Reading the interface of a minibinder for a MaoC family dehydratase

The starting design is a 65-residue minibinder that lays two helices and a C-terminal tail against a MaoC family dehydratase from Sphingomonadaceae. All structures here are computed rather than measured, as is every judgement of whether binding rises, falls or holds.

Target sequence: MRYFEDYQEGRIERFGAYEVKREDVIDFATKFDPQPFHLDDAAAAANPIFGRLAASGWHSCAMVMRMLIDHWTQNGYFSLGGTGVDELRWLKPVYPGDILSIEAEILSKSIPKSRSDIGFVNFRLTVFNQHDDIVMAMKVTNIQQRQPA

Starting binder: GLTDAEELKAYLLRRLNAHLPELIEEWEKAIAEGASKEAIQEAKDRVESSIRTIEGVENDDYLYS

The predicted pose of the binder on its target:
Amino acid sequence: MRYFEDYQEGRIERFGAYEVKREDVIDFATKFDPQPFHLDDAAAAANPIFGRLAASGWHSCAMVMRMLIDHWTQNGYFSLGGTGVDELRWLKPVYPGDILSIEAEILSKSIPKSRSDIGFVNFRLTVFNQHDDIVMAMKVTNIQQRQPA
Amino acid sequence: GLTDAEELKAYLLRRLNAHLPELIEEWEKAIAEGASKEAIQEAKDRVESSIRTIEGVENDDYLYS
Repeated sequence: MRYFEDYQEGRIERFGAYEVKREDVIDFATKFDPQPFHLDDAAAAANPIFGRLAASGWHSCAMVMRMLIDHWTQNGYFSLGGTGVDELRWLKPVYPGDILSIEAEILSKSIPKSRSDIGFVNFRLTVFNQHDDIVMAMKVTNIQQRQPA
Repeated sequence: GLTDAEELKAYLLRRLNAHLPELIEEWEKAIAEGASKEAIQEAKDRVESSIRTIEGVENDDYLYS
């Protein structure tokens, strides 16, 4: 079991190996982001920005969340939720066949003035593909239980 | 002091500029080792793609939602 007190500012972890599946790209886009260049190879090839079928950037966020949950579960972290996402940026397309991974850096920690049983851990998440290219970055704040006295 | 957006830009540029020489080295190594024409082109493409990403970050061009 890991608590708020176990997080150390400046610590960096690299984890995850999420394979982007074509069928999932199409399924997600069909439901949530049905722009033609996320659904159809010909439309994507004609798009001057993407040029090839690519996952919705919002799908990339969902894949990141899956990698975070798997990592937390395997390592005994028990998140109580999040407070928000800041400075989300999509730097490069994410394609079927890509293998994504995360680098998580602890930027800061704080304790809310209104209660003492939780703490906030602010992370920078940097998302890489199989070539160590950065495809996405964001800052997230996660709520962690404090260690019982 | 820097805004959160300025801090992110500085961070991304630092990481991307640190990585670019590694990509160039991989391209040079592929040439030196006599890799296939396709493998050499793929290594070159990664260098060029990294340069475009750096230029995009410099210009606040985050285009890939």

The binder's first helix crosses target strands bearing E103, R124, T126 and K139. Its second helix meets target loop residues L91, K92 and H131, and its tail reaches target H38, I49, F50 and W90. Each mutant is made from, and compared with, the current lead, initially the starting design.

Binder L63, in the tail, rests on target I49. Which way does affinity move with L63P?

Prediction: Upward, and this mutant becomes the current lead. Proline keeps the I49 contact, and binder Y62 now meets target W90. Proline restricts the backbone, so it may hold the tail in a shape that suits the surface.

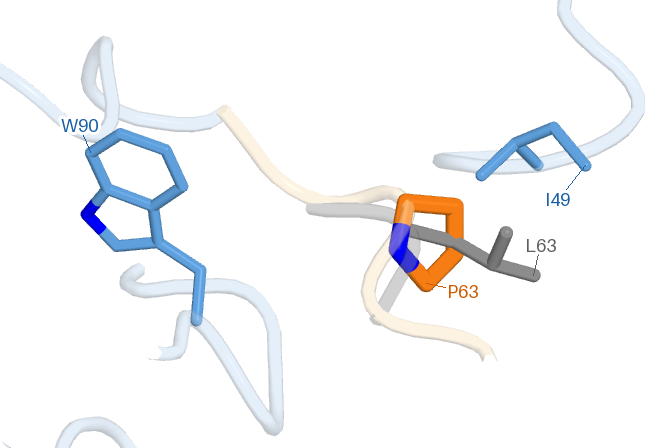
L63P near target I49 and W90, with the old side chain gray, the new one orange and target residues blue. Only one of the repeated predictions is pictured each time, with dashes for its possible hydrogen bonds; the text follows the consensus of the predictions, so the two can differ.

In the binder's first helix, E7 forms a salt bridge with target K139, and L12 lies against target L91 and I134. Does the E7D, L12M mutant lose affinity?

Prediction: Yes, a great deal. The shorter aspartate finds no lasting partner, methionine trades I134 for target R89 and A137, and binder Y62 leaves target W90 and L91. Either replacement could be responsible.

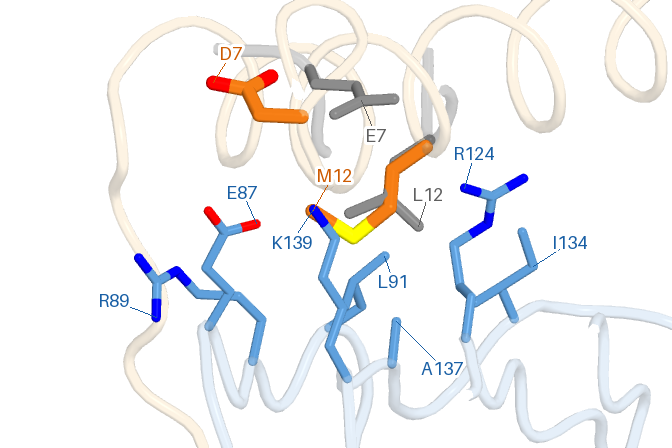
E7D and L12M with target R89, L91, I134, A137 and K139.

The binder's terminal S65 touches target W90 and makes a backbone hydrogen bond to target H38. How would you characterise the effect of S65Q?

Prediction: Neutral; binding is about the same, and the lead stands. Glutamine keeps both contacts and reaches target W58, without evident benefit. A backbone bond can plausibly survive many side-chain changes.

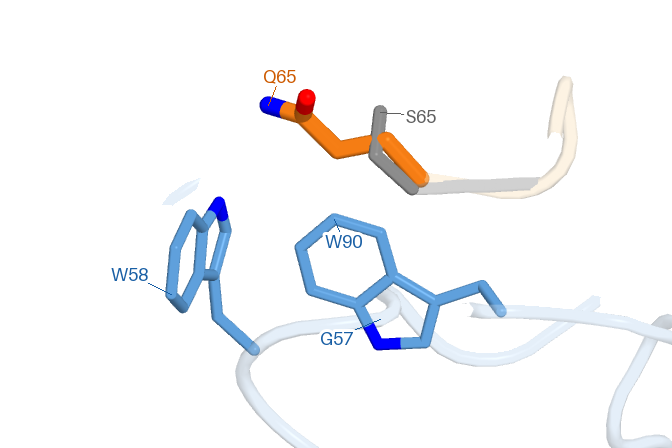
S65Q beside target G57, W58 and W90.

Binder Y11, in the first helix, leans on target R124 and hydrogen-bonds to target T126. Is Y11D, together with S65T at the H38 and W90 site, affinity-enhancing, affinity-reducing or affinity-neutral?

Prediction: Strongly affinity-reducing. Threonine preserves serine's contacts. Aspartate forms a salt bridge with R124 and binder R15 takes over T126, but binder E7 loses target K139. The new charge pair may be a poor substitute for a broad aromatic ring.

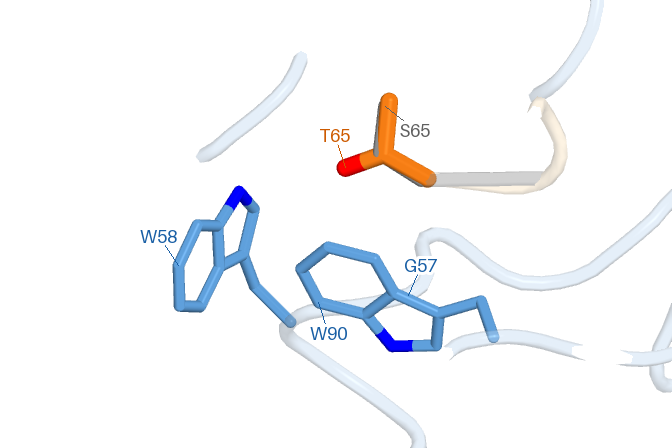
S65T beside target G57, W58 and W90.

Binder L16, also in the first helix, sits against target I134. Where does affinity go when L16M accompanies Y11D, which removes the tyrosine from R124 and T126?

Prediction: Sharply downward. Methionine only grazes I134. D11 again pairs with R124 while binder E7 loses target K139, and binder V57 and Y62 also lose contacts. Two similar declines cast suspicion on Y11D, though it is never tested alone.

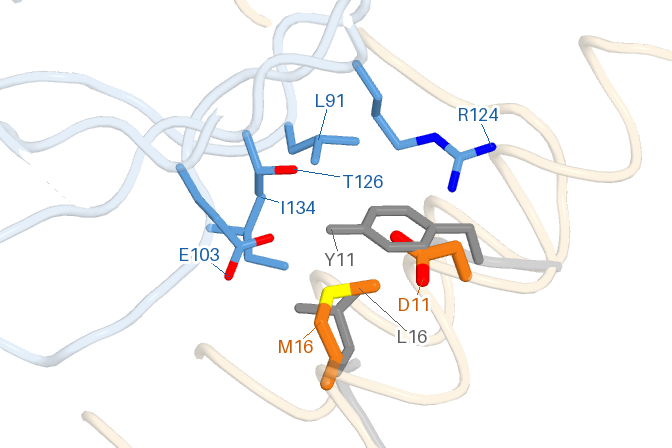
Y11D and L16M among target L91, E103, R124, T126 and I134.

Binder E7 and R15 form salt bridges with target K139 and E103 respectively, while binder R46, in the second helix, touches target H131. Does the E7V, R15K, R46H mutant lose affinity?

Prediction: Yes, affinity falls. Lysine keeps the E103 bridge and histidine hydrogen-bonds to H131, but valine merely brushes target R124, and binder H19 loses a bond to the target D132 backbone. The missing K139 bridge is one plausible cause.

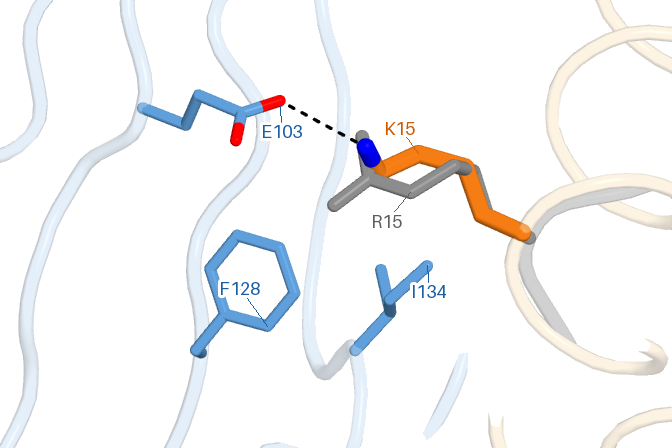
R15K with target E103, F128 and I134.

Binder L12 touches target L91 and I134, L16 shares I134, and the tail's Y64 nestles among target I49, F50 and W90 through P93. What do L12F, L16E and Y64F together do to binding?

Prediction: They are very unfavourable. F12 shifts from I134 toward target R89 and A137, and F64 loses W90. E16 pairs with target K92, which loses its hydrogen bond to binder S49. Extra bulk or charge may disturb the fit, but the three effects cannot be separated.

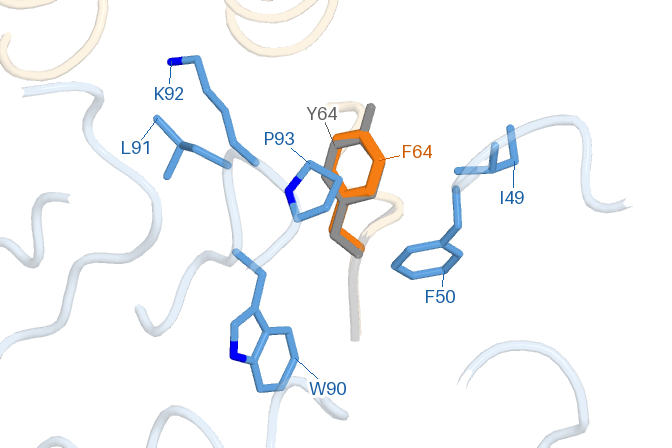
Y64F among target I49, F50, W90, L91, K92 and P93.

Binder L23, farther along the first helix, makes only glancing contact with target D133. How would you categorise L23M?

Prediction: Affinity-neutral, so it is not kept. Methionine is just as peripheral, which probably explains why exchanging these hydrophobic side chains matters little.

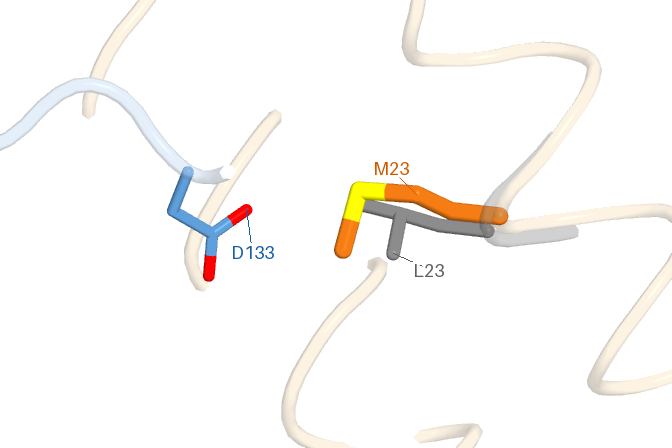
L23M near target D133.

Binder D4, early in the first helix, has a salt bridge to target K139. Which direction does affinity take with D4A?

Prediction: Essentially none, and the lead stays. Alanine gives up the bridge and rests on target E87. Binder E7 also pairs with K139, so the aspartate may be redundant.

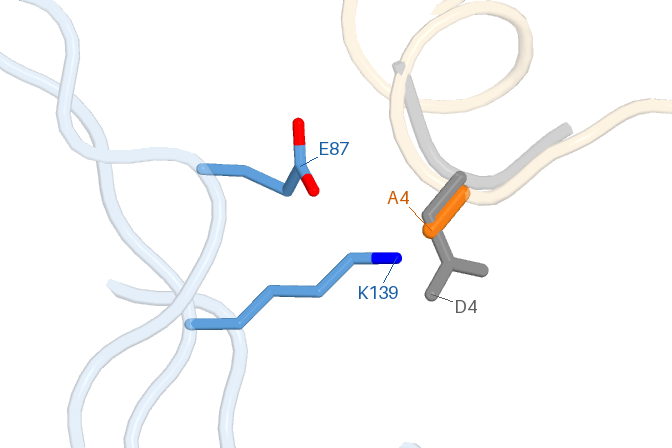
D4A with target E87 and K139.

Binder Y64 spans target I49, F50 and the W90 to P93 stretch. Does the Y64I mutant lose affinity?

Prediction: Yes, affinity is lost. Isoleucine misses I49 and L91, and binder V57, Y62 and P63 each lose a contact. This single replacement suggests that hydrophobicity alone is insufficient: tyrosine's long, flat side chain seems to seat the whole tail.

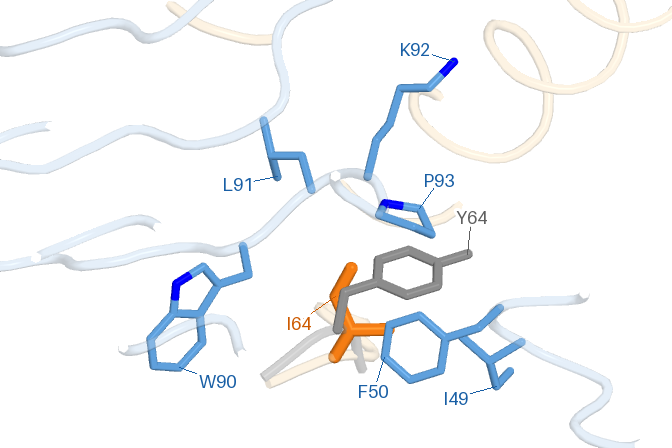
Y64I among target I49, F50, W90, L91, K92 and P93.

Binder R15 pairs with target E103, and the tail's Y62 covers target R89, W90 and L91. How does binding respond to R15Q with Y62A?

Prediction: It suffers severely. No reliable bound arrangement emerges, so new contacts cannot be described. Removing both a charge pair and an aromatic surface may be too much, though their shares are unknown.

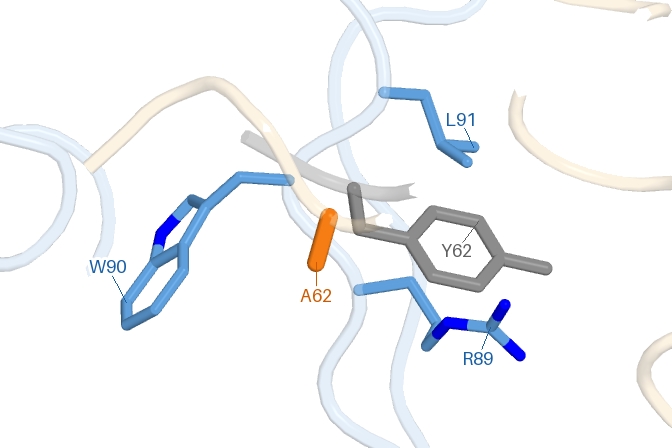
Y62A with target R89, W90 and L91.

Binder S49, in the second helix, hydrogen-bonds to target K92. Which category fits S49Y combined with R15N, at the position that pairs with E103?

Prediction: Affinity-reducing, by a wide margin. Here too the binder's placement is uncertain. Asparagine lacks arginine's charge and reach, and tyrosine might crowd the target loop, but both explanations are conjecture.

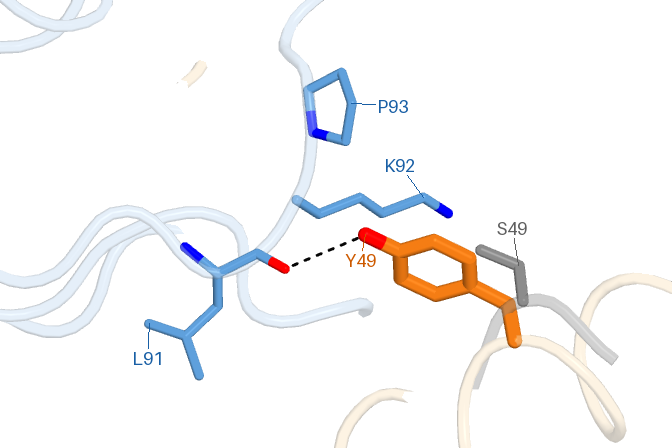
S49Y near target L91, K92 and P93.

Binder L8, in the first helix, touches target E87; S49 bonds to K92, and S65 meets H38 and W90. Which way does affinity move with L8K, S49E and S65L?

Prediction: Steeply downward. K8 bonds to the E87 backbone and touches target R89, E49 forms a salt bridge with K92, and L65 adds target W58. However, binder V57 leaves target L91 and Y62 leaves W90. The new polar contacts may not repay the lost packing and the cost of shedding water from charged groups.

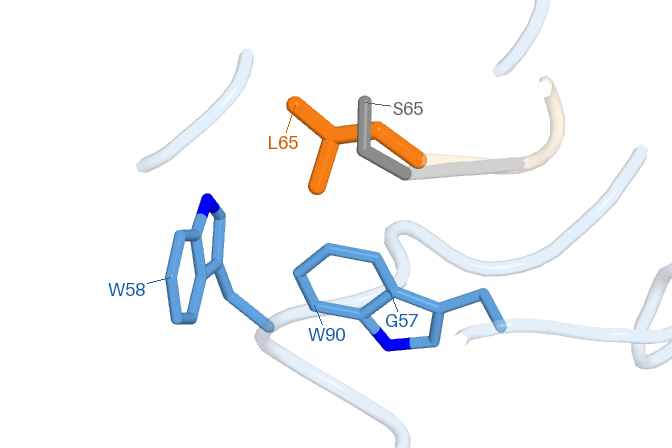
S65L beside target G57, W58 and W90.

Take binder L8, against target E87, and S65, by target H38 and W90, once more. Does the L8M, S65Q mutant lose affinity?

Prediction: No, it gains affinity and becomes the current lead. Methionine keeps E87 and extends to target R124, A137, M138 and K139, while glutamine again adds W58. Binder R14 sits near the like-charged R124 without cancelling the gain. Since S65Q alone was neutral, L8M probably deserves the credit, its flexible, uncharged chain settling across the strands.

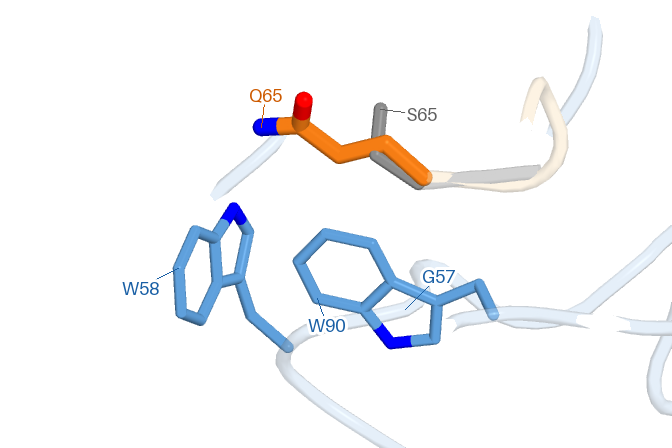
S65Q with target G57, W58 and W90.

In this lead, binder D4 pairs with target K139 but also lies against the like-charged E87. Binder E55, in the second helix, has no regular target partner. What is the effect of D4A with E55R?

Prediction: Neutral, so neither is kept. Alanine rests on E87, and arginine finds no partner either. At position 4, losing an attraction may be offset by losing a repulsion.

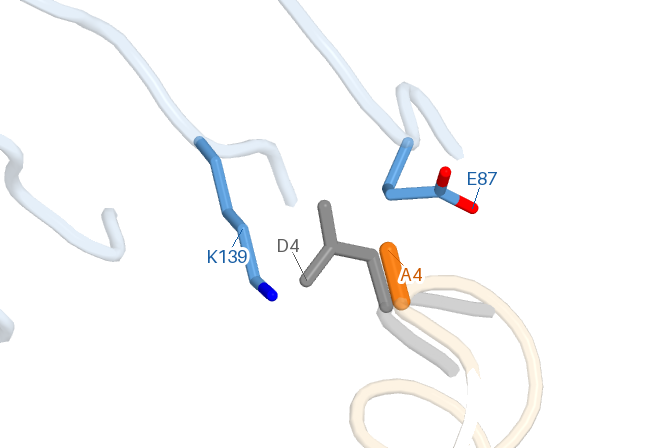
D4A beside target E87 and K139.

Binder A5, in the first helix, skims target E87 and R89, while T53, in the second, lies on target L91 and K92. How would you categorise A5N with T53M?

Prediction: Heavily affinity-reducing. Asparagine hydrogen-bonds to R89 and methionine retains threonine's partners, but binder L16 leaves target I134 and H19 leaves target H131 and D132. One or both larger side chains may lever the first helix out of position.

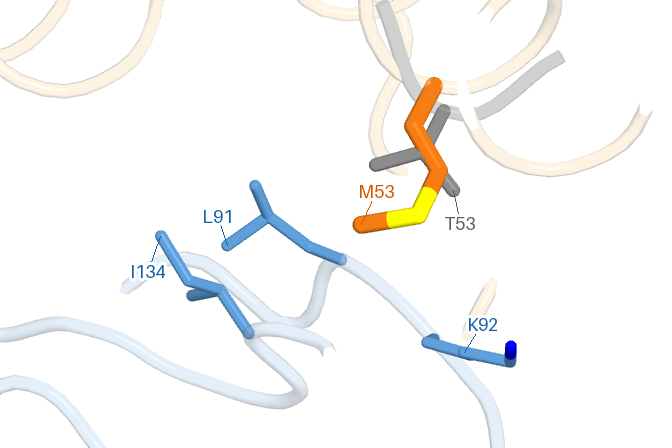
T53M with target L91, K92 and I134.

Binder H19, in the first helix, bonds to the target H131 backbone and touches D132; Y64 fills its site by target I49, F50 and W90 through P93. Where does affinity go with H19N and Y64V?

Prediction: Downward. Asparagine hardly reaches D132, and valine only brushes I49 and F50. Binder P63 and Q65 lose I49 and W58 respectively. This agrees with Y64I in suggesting that the tail needs its ring, although H19N may contribute.

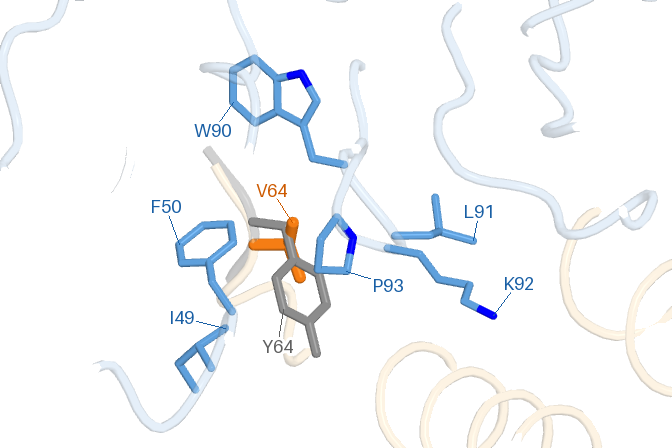
Y64V among target I49, F50, W90, L91, K92 and P93.

Binder D61, in the tail, has no lasting target contact, and D4 still sits by target E87 and K139. Does the D4A, D61F mutant lose affinity?

Prediction: No, affinity rises, and both replacements enter the current lead. Alanine touches E87, and phenylalanine just grazes target I49. The earlier neutral results with D4A point to D61F. Its faint contact explains little, though removing a charge near a hydrophobic patch could help.

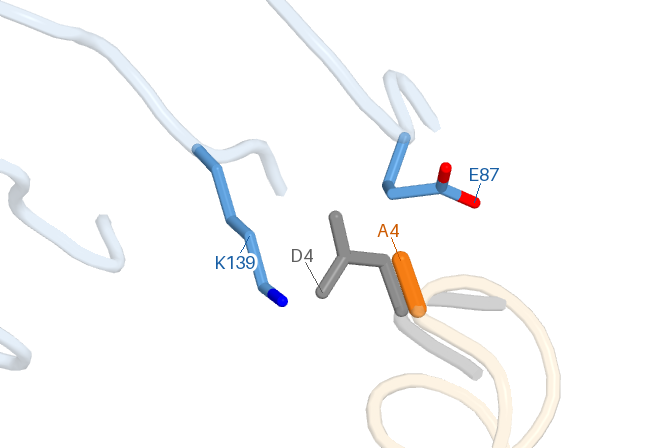
D4A near target E87 and K139.

In the binder's first helix, L16 rests on target I134, while P21 and E22 have no regular target partners. How would you characterise L16N, P21A and E22K together?

Prediction: Favourable; binding improves and this mutant takes the lead. K22 forms a salt bridge with target D132. Binder H19 and R46 gain hydrogen bonds to target D133 and H131 respectively, and Y62 regains W90. N16 only skims L91 and I134, and binder L12 leaves I134. Lysine suits this acidic loop and removing proline may steady the helix, but no replacement is isolated.

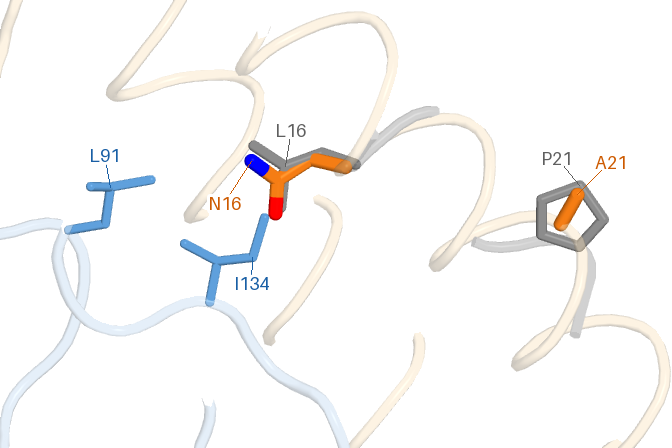
L16N and P21A with target L91 and I134.

That mutant is the best design overall, with a confidently modelled interface and predicted binding far better than the start's. It carries D4A, L8M, L16N, P21A, E22K, D61F, L63P and S65Q.

Final binder: GLTAAEEMKAYLLRRNNAHLAKLIEEWEKAIAEGASKEAIQEAKDRVESSIRTIEGVENDFYPYQ

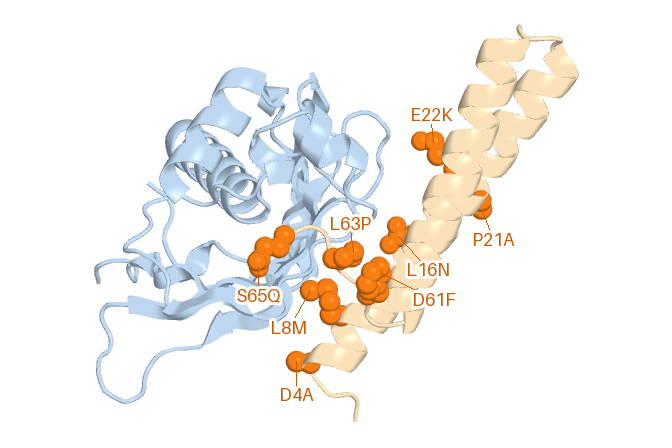
The final complex, with the target pale blue, the binder pale orange and side chains that differ from the start as orange spheres.

For the tail, the predictions favor aromatic side chains on a restrained backbone: binder Y64 among target I49, F50 and W90 through P93, proline at 63, and probably Y62 over target R89 to L91. Phenylalanine at 61 appears helpful, while 65 accepts serine or glutamine.

Along the first helix, they favor methionine at binder position 8, reaching target A137 to K139. With evidence only from combined replacements, they also support keeping Y11 by target R124 and T126, L12 on target L91, and H19 by the D132 loop. The favored charges complement the target: binder E7 for K139, a positive residue at 15 for E103, and possibly K22 for D132. In the second helix, the compact S49 and T53 appear to suit target L91 and K92. Binder positions 4, 23 and 55 tolerate the changes tried.

The predictions argue against a branched aliphatic residue at 64 and, less directly, against removing the charge at 15 or enlarging 12, 49 or 53. They also discourage trading established packing for a salt bridge: the mutants that placed new charges at 8, 11, 16 or 49 all gained polar contacts yet fared much worse.